# Reading a minibinder interface, one mutation at a time

The target is an HTH asnC-type domain-containing protein: MLDETDRRLLTALQKNAHLTAQELGQQLNLSSSQAGRRRQRLEADGYIRGYHARLDPVRMGLNVQGFVQVHLGTHGPEHSASFARLMATRPEIVSVWTMTGDADYLLRVYCDDLPSLNRLIHDVLLPHQAVSRVHSQIVMDQLKQDGPLPT

The starting design is an 80-residue minibinder: GILHKIAVALKVPDRKLYFGVLDSLIAPFQVISIEFDKEKGELRVVMQSEDTPEQQIEIVKQALRENGLSEDNILSVKHQ

The predicted pose of the binder on its target:
């Protein structure tokens, strides 16, 4: 259960994950030990899932961001598990969701270029026996990046 | 210049030809979306360029010819 101080701590950390227990304490009117214990508890309880660097895809040479919808023609636990394993093998596929709409899966992908995206679709996704249709949309401009979660 | 959007539906009976057809389209066009229906053998592409609508159709026909297909493989063309 989050109290108000926990929510303020989470807000501060989403803005700057390098804050020390001392800096958190100063911002929250807590001692360093109190701030440290709260942070540790929020980590242990799973509210803070980890700390990760966020890279600029263009600077990394990943010039195509796409959202790929996949429709399965054949369903079943074995086919779903097989497709999930296939998706897990591909570093180009950075996110996967199951969908309530027309498509079974939505994938977020980063590729070097459009030929690379085409190879992912043609050589990896379409050959899978369960897959019936693949629909890709190329991101033209990302107007807002993944922001902090509201607390 | 002015960008013209074109949507094509192409019959691609051999999945290996799908890759070649798209590869021939990615240089002349900015590709917006790609859909392939494996059961129907249908490739749907939405794309844009500064070419006129007539020039865009000729580019699509050339991409098909480069891959051993013809204008008979064009199921539909829509300009947007």
């Amino acid at each position: 259960m989050l109290d108000e101080t926990d929510r303020r701590l989470l807000t501060a950390l989403q803005k700057n994950a390098h804050l020390t227990a001392q800096e958190l304490g100063q911002q929250l009117n807590l001692s360093s030990s109190q701030a440290g214990r709260r942070r540790q508890r929020l980590e242990a309880d799973g509210y803070i899932r980890g700390y990760h660097a966020r890279l600029d895809p263009v600077r990394m040479g990943l010039n195509v961001q796409g959202f790929v919808q996949v429709h399965l023609g054949t369903h079943g636990p074995e086919h779903s598990a097989s497709f999930a394993r296939l998706m897990a093998t591909r570093p180009e596929i950075v996110s996967v969701w199951t969908m309530t709409g027309d498509a079974d899966y939505l994938l977020r992908v980063y590729c070097d270029d459009l030929p690379s995206l085409n190879r992912l679709i043609h050589d990896v996704l379409l050959p899978h026996q369960a897959v019936s249709r693949v629909h890709s949309q190329i991101v033209m401009d990302q107007l807002k990046q993944d922001g902090p979660l509201p607390t | 210049g002015i960008l013209h959007k074109i949507a094509v539906a192409l019959k691609v009976p051999d999945r290996k030809l799908y890759f070649g057809v798209l590869d021939s389209l990615i240089a002349p066009f900015q590709v917006i979306s790609i859909e392939f229906d494996k059961e129907k053998g249908e490739l749907r592409v939405v794309m844009q360029s500064e070419d006129t609508p007539e020039q865009q159709i000729e580019i699509v026909k050339q991409a098909l010819r480069e891959n051993g297909l013809s204008e008979d493989n064009i199921l539909s063309v829509k300009h947007q």

The site combines a target strand, S132 to I138, with a helical surface from L114 to D123 and the loop between them. The binder's second strand pairs with the target strand through backbone hydrogen bonds, while its first helix rests against the helical surface.

Every structure here, and every gain, loss or tie, is a computational estimate rather than a measurement. Each mutant is made from and compared with the template, the best design so far. Mutations are always in the binder.

## F36W

Q: Binder F36, in the second strand, touches target L126 and pairs its backbone with target V134. How is F36W predicted to fare against the template?

A: It fares worse in the prediction. Tryptophan keeps both interactions, and binder R15 even gains contact with target H122. The contacts do not explain the loss, though the larger ring may be hard to accommodate.

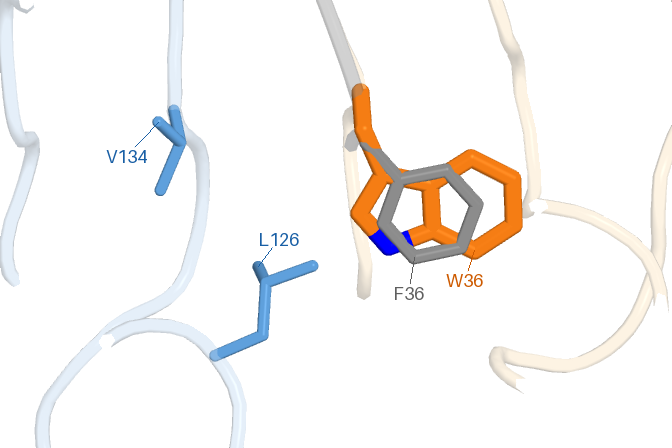
F36W beside target L126 and V134, with the old side chain gray, the new one orange and target residues blue. In every panel, a dashed line is a polar contact in that particular model; the discussion ignores those that don't recur across predictions.

## L22A

Q: Binder L22, in the first helix, rests against target N118. Would you expect L22A to make a stronger or weaker binder?

A: Far weaker, as modelled. The mutant cannot be placed reliably on the target, so there are no new contacts to read. Leucine's bulk may support the helix in its binding position in a way alanine's methyl group cannot.

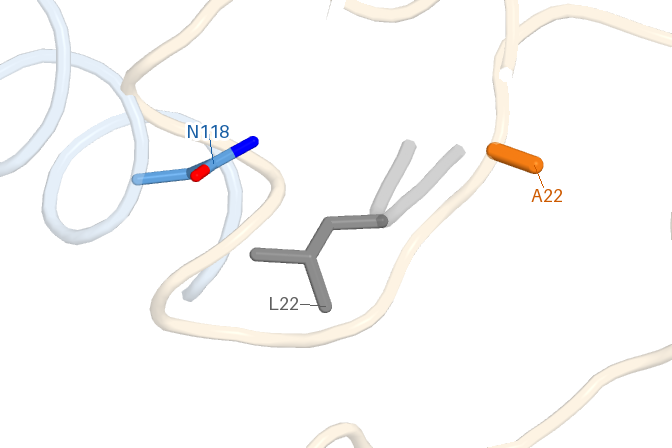
L22A laid onto the template's pose, with target N118.

## E39Y

Q: Binder E39, in a loop, only grazes target S132. How does E39Y change predicted affinity?

A: It probably leaves it unchanged. Tyrosine makes fuller contact with target S132, but leaning a ring on a small polar residue seems to add little. The template keeps E39.

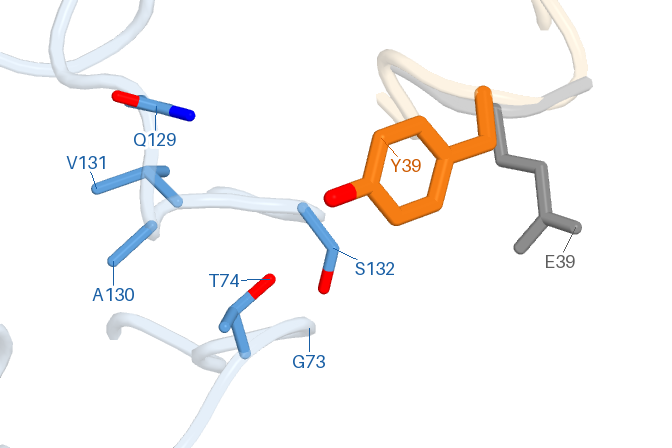
E39Y near target S132, with G73, T74 and Q129 to V131 of the target also drawn.

## I32L

Q: Binder I32, in the second strand, pairs its backbone with target I138. What's the verdict on I32L?

A: Favourable: predicted binding improves. Leucine preserves the pairing and adds contact with target M140. Moving the side-chain branch one carbon outward may help it meet that flexible, hydrophobic neighbour. I32L is carried forward into the template.

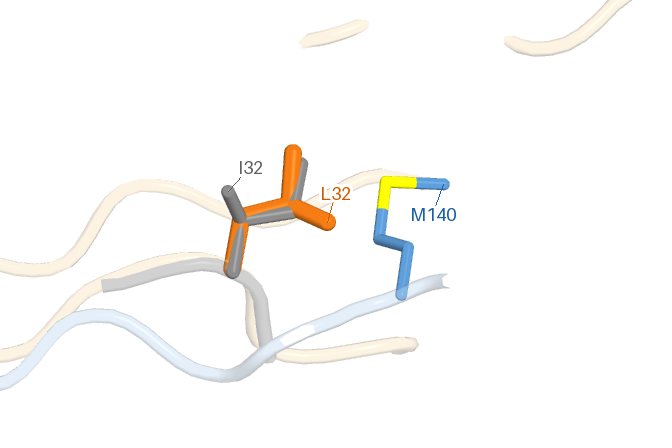
I32L beside target M140.

## E35K

Q: Binder E35, in the same strand, forms a salt bridge with target R133 and lies against target H135. How does E35K compare with the template?

A: It is predicted to fare far worse. Lysine still touches target H135, but the salt bridge is gone. The likely cause is that an attraction between opposite charges gives way to repulsion between lysine and arginine.

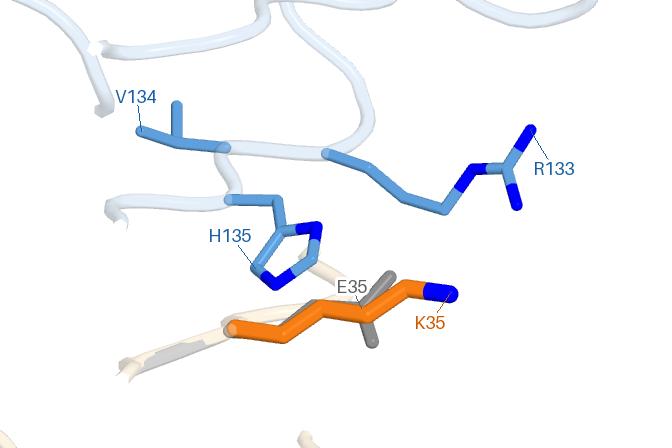
E35K with target R133, V134 and H135.

## I34L

Q: Binder I34 makes a backbone hydrogen bond across the paired strands to target S136. With I34L, would you call the result stronger or weaker?

A: Weaker, by prediction. Leucine keeps that bond without adding a contact, and binder R15 loses its hydrogen bond to the backbone of target H122. The altered shape may disturb nearby packing while offering nothing in return. I34 stays in the template.

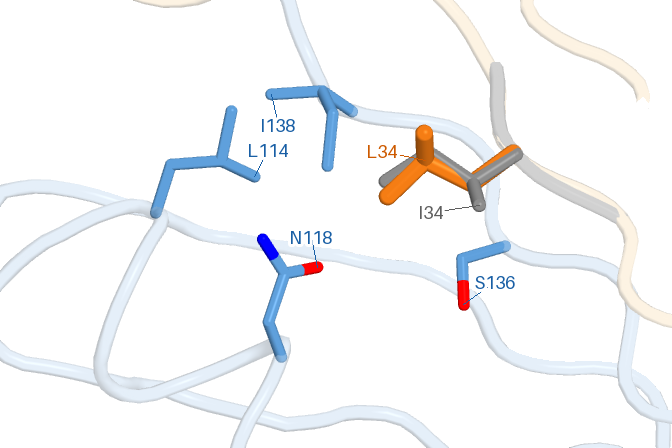
I34L among target L114, N118, S136 and I138.

## L22S

Q: In the current template, binder L22 only brushes target N118 from the first helix. What does L22S do to affinity?

A: It sharply lowers the computed affinity, and no dependable bound arrangement emerges. Serine is small, polar and less suited to a helix. Since leucine's direct contact is so light, its value may lie in holding the binder's own structure together.

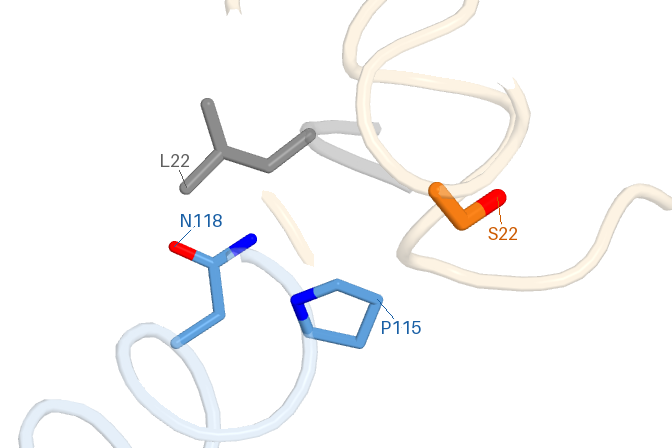
L22S overlaid on the template's pose, near target P115 and N118.

## D37W

Q: Binder D37, at the end of the second strand, lies against target R133. What's the verdict on D37W?

A: Neutral, with predicted binding about the same. Tryptophan also lies against target R133, and binder R15 picks up contact with target L126. A negative charge appears unnecessary here, but the large ring brings no clear benefit and is not kept.

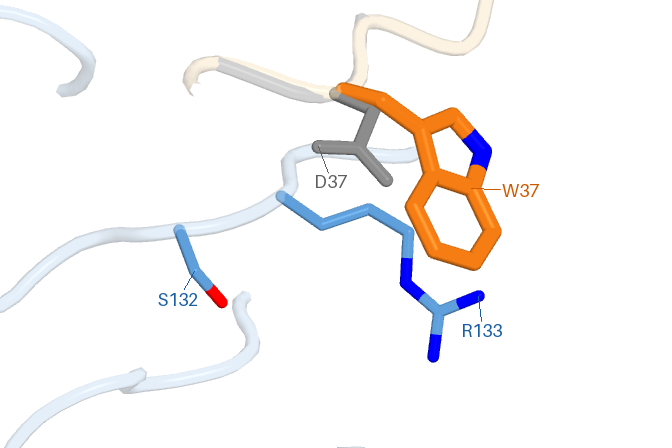
D37W beside target S132 and R133.

## D37E

Q: Binder D37 touches target R133 without forming a salt bridge. How does D37E, longer by one carbon, fare against the template?

A: About equally, in the prediction. Glutamate does form a salt bridge with target R133. Perhaps the cost of ordering a flexible side chain and stripping away its water cancels the attraction. The template retains D37.

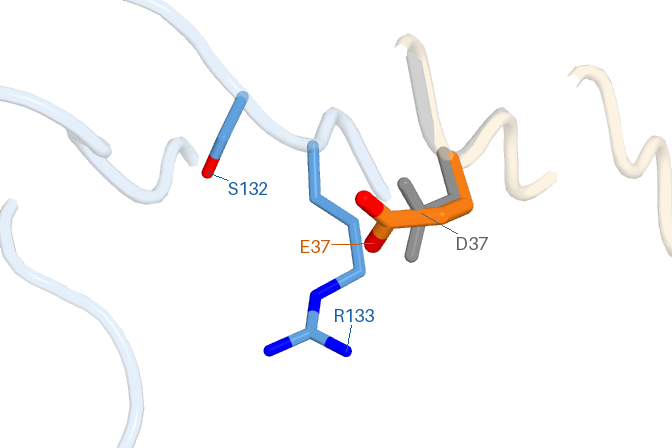
D37E beside target S132 and R133.

## Y18W

Q: Binder Y18, in the first helix, contacts target I121, H122 and L126. Would Y18W give a stronger or weaker binder?

A: Neither; modelled binding is comparable. Tryptophan keeps target H122 and L126 but loses I121. Target H122 also loses a backbone hydrogen bond with binder R15 and a contact with binder F19. These losses do not explain a tie, though either aromatic ring may cover the patch adequately. Y18 stays.

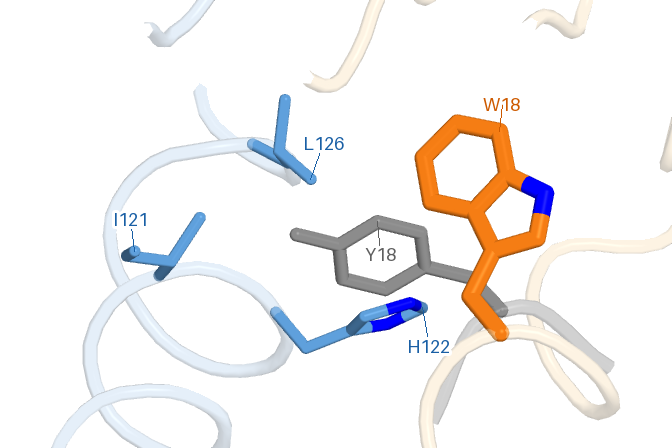
Y18W with target I121, H122 and L126.

## Q30E

Q: Binder Q30, early in the second strand, has no consistent contact with the target. How does Q30E change affinity?

A: Predicted affinity hardly moves. Glutamate just grazes target M140, and the backbone hydrogen bond between binder R15 and target H122 disappears. The position is probably too peripheral for the new charge to matter, and the mutation is not carried forward.

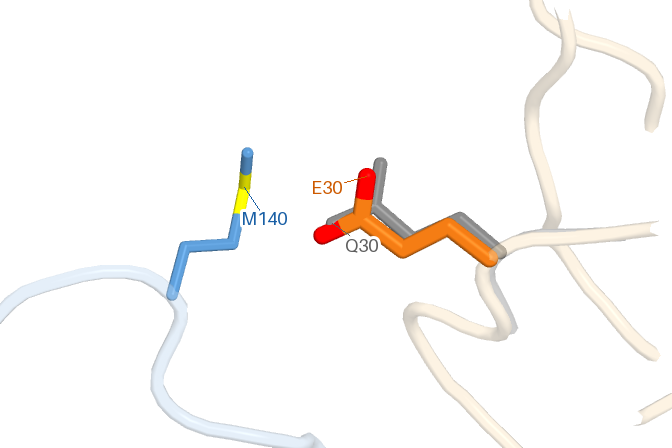
Q30E near target M140.

## L22T

Q: Binder L22 makes only glancing contact with target N118. What's the verdict on placing threonine in the helix with L22T?

A: Very unfavourable, with far weaker predicted binding and no trustworthy placement on the target. Threonine is polar and branches next to the backbone, which helices tolerate poorly. Yet helix-friendly alanine also does badly, so the shared problem is probably the loss of leucine's hydrophobic bulk.

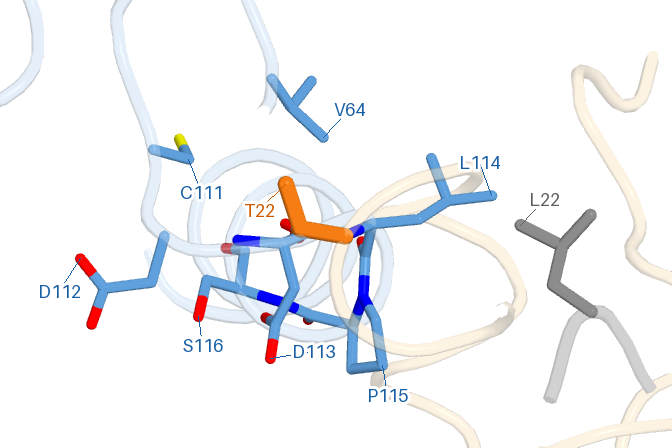
L22T superimposed on the template's pose, with target V64 and C111 to S116.

## E39T

Q: From its loop, binder E39 lightly touches target S132. How does the E39T mutant fare beside the template?

A: It is predicted to fare about equally. Threonine touches target S132 just as lightly. With glutamate, tyrosine and threonine all comparable, this side chain seems to contribute little. E39 remains.

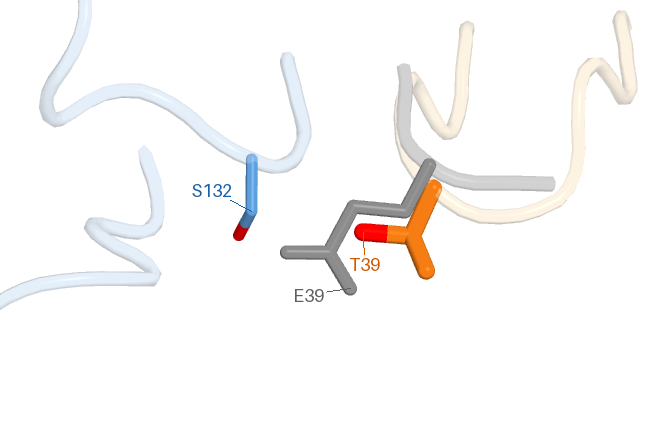
E39T beside target S132.

## I34F

Q: Binder I34 meets the target through its strand's backbone bond to target S136. If I34F were made, would you expect stronger or weaker binding?

A: Far stronger, as computed. Phenylalanine keeps the bond and nestles against target L117, I121 and S136. Elsewhere, binder Y18 gains a hydrogen bond to target N118, while binder R15 trades its backbone hydrogen bond with target H122 for packing against target H122 and L126.

The ring probably fills a hydrophobic space between the target's helix and strand that neither isoleucine nor leucine reaches. I34F joins I32L in the template.

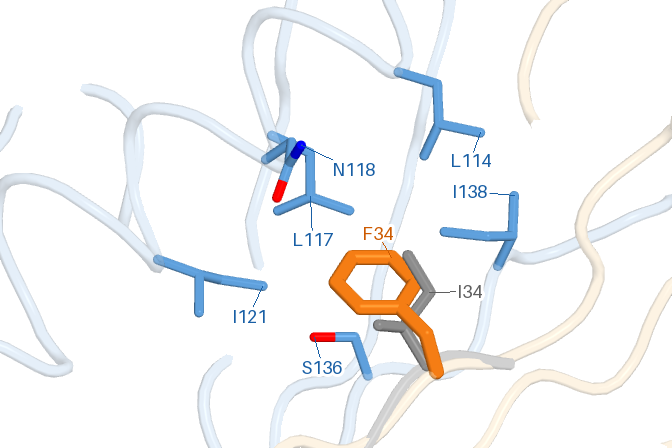
I34F among target L114, L117, N118, I121, S136 and I138.

## F36G

Q: Binder F36 still touches target L126 and pairs its backbone with target V134. How does removing the side chain with F36G change affinity?

A: It is predicted to raise it. Glycine keeps the pairing but gives up the contact with target L126. Binder L22 and F34 both gain contact with target H122, while binder R15 loses target H122, L126 and P127.

Removing bulk may let the neighbours settle closer, which fits the poorer result with tryptophan. Glycine is tested only with F34 present, so its benefit may depend on that ring. F36G enters the template.

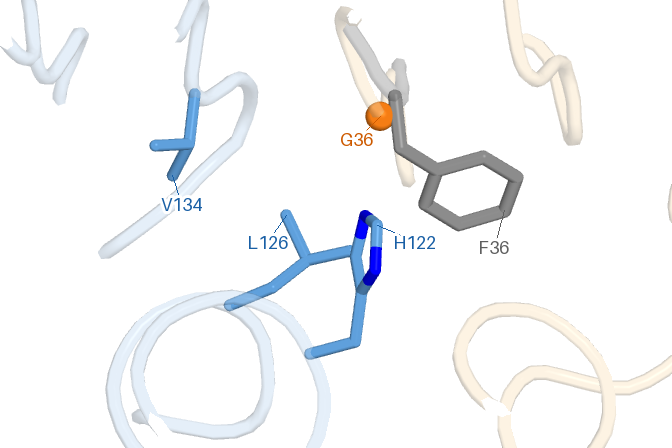
F36G with target H122, L126 and V134.

## E35L

Q: Binder E35, now between F34 and G36, contacts target R133 and H135 and forms a salt bridge with the arginine. What's the verdict on E35L?

A: Strongly unfavourable: predicted binding is far weaker, and the mutant has no well-defined position on the target. Leucine cannot form the salt bridge. Taken with E35K, this suggests that losing the acidic group is costly even without introducing repulsion. E35 stays.

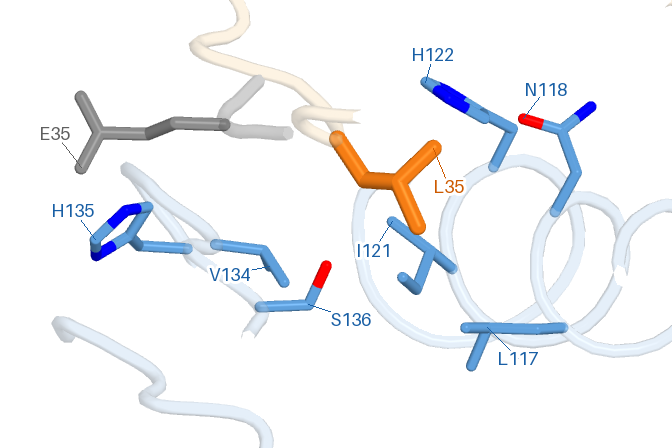
E35L with target L117, N118, I121, H122 and V134 to S136.

## I32L/I34F/F36G

The best design overall carries I32L/I34F/F36G. It is predicted to bind far better than the start, and its interface is modelled with confidence.

Its sequence is: GILHKIAVALKVPDRKLYFGVLDSLIAPFQVLSFEGDKEKGELRVVMQSEDTPEQQIEIVKQALRENGLSEDNILSVKHQ

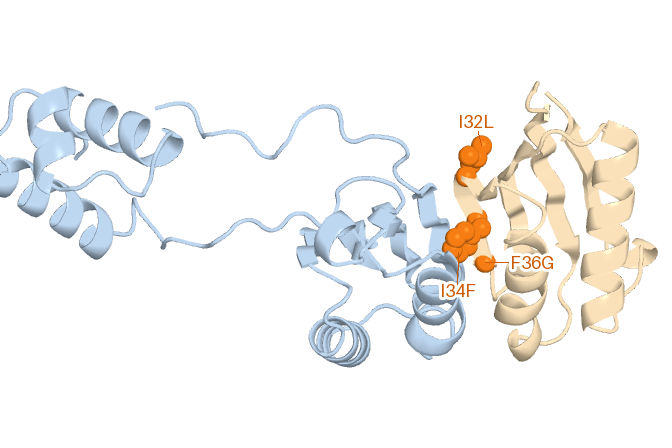
The whole final complex, with the target pale blue, the binder pale orange and the side chains changed in I32L/I34F/F36G as orange spheres.

## What this target wants from a binder

The predictions favour a paired strand, with binder positions 32, 34 and 36 bonded through their backbones to target I138, S136 and V134. Along it, they prefer phenylalanine at 34 to reach target L117 and I121, glutamate at 35 to pair with target R133, and, alongside F34, glycine at 36. Leucine is preferred to isoleucine at 32, although its contact with target M140 is not evident in the final model.

On the binder's helix, they favour leucine's hydrophobic bulk at 22 and accept tyrosine or tryptophan at 18. Binder F19, I26 and V31 also cover the target's helical surface, and binder K38 hydrogen-bonds to the backbone of the target loop, but alternatives there are untested. The mutations tried at binder positions 30, 37 and 39 make little predicted difference.

The predictions argue against small or polar replacements for binder L22, a positive or hydrophobic replacement for E35, leucine at 34 and extra bulk at 36.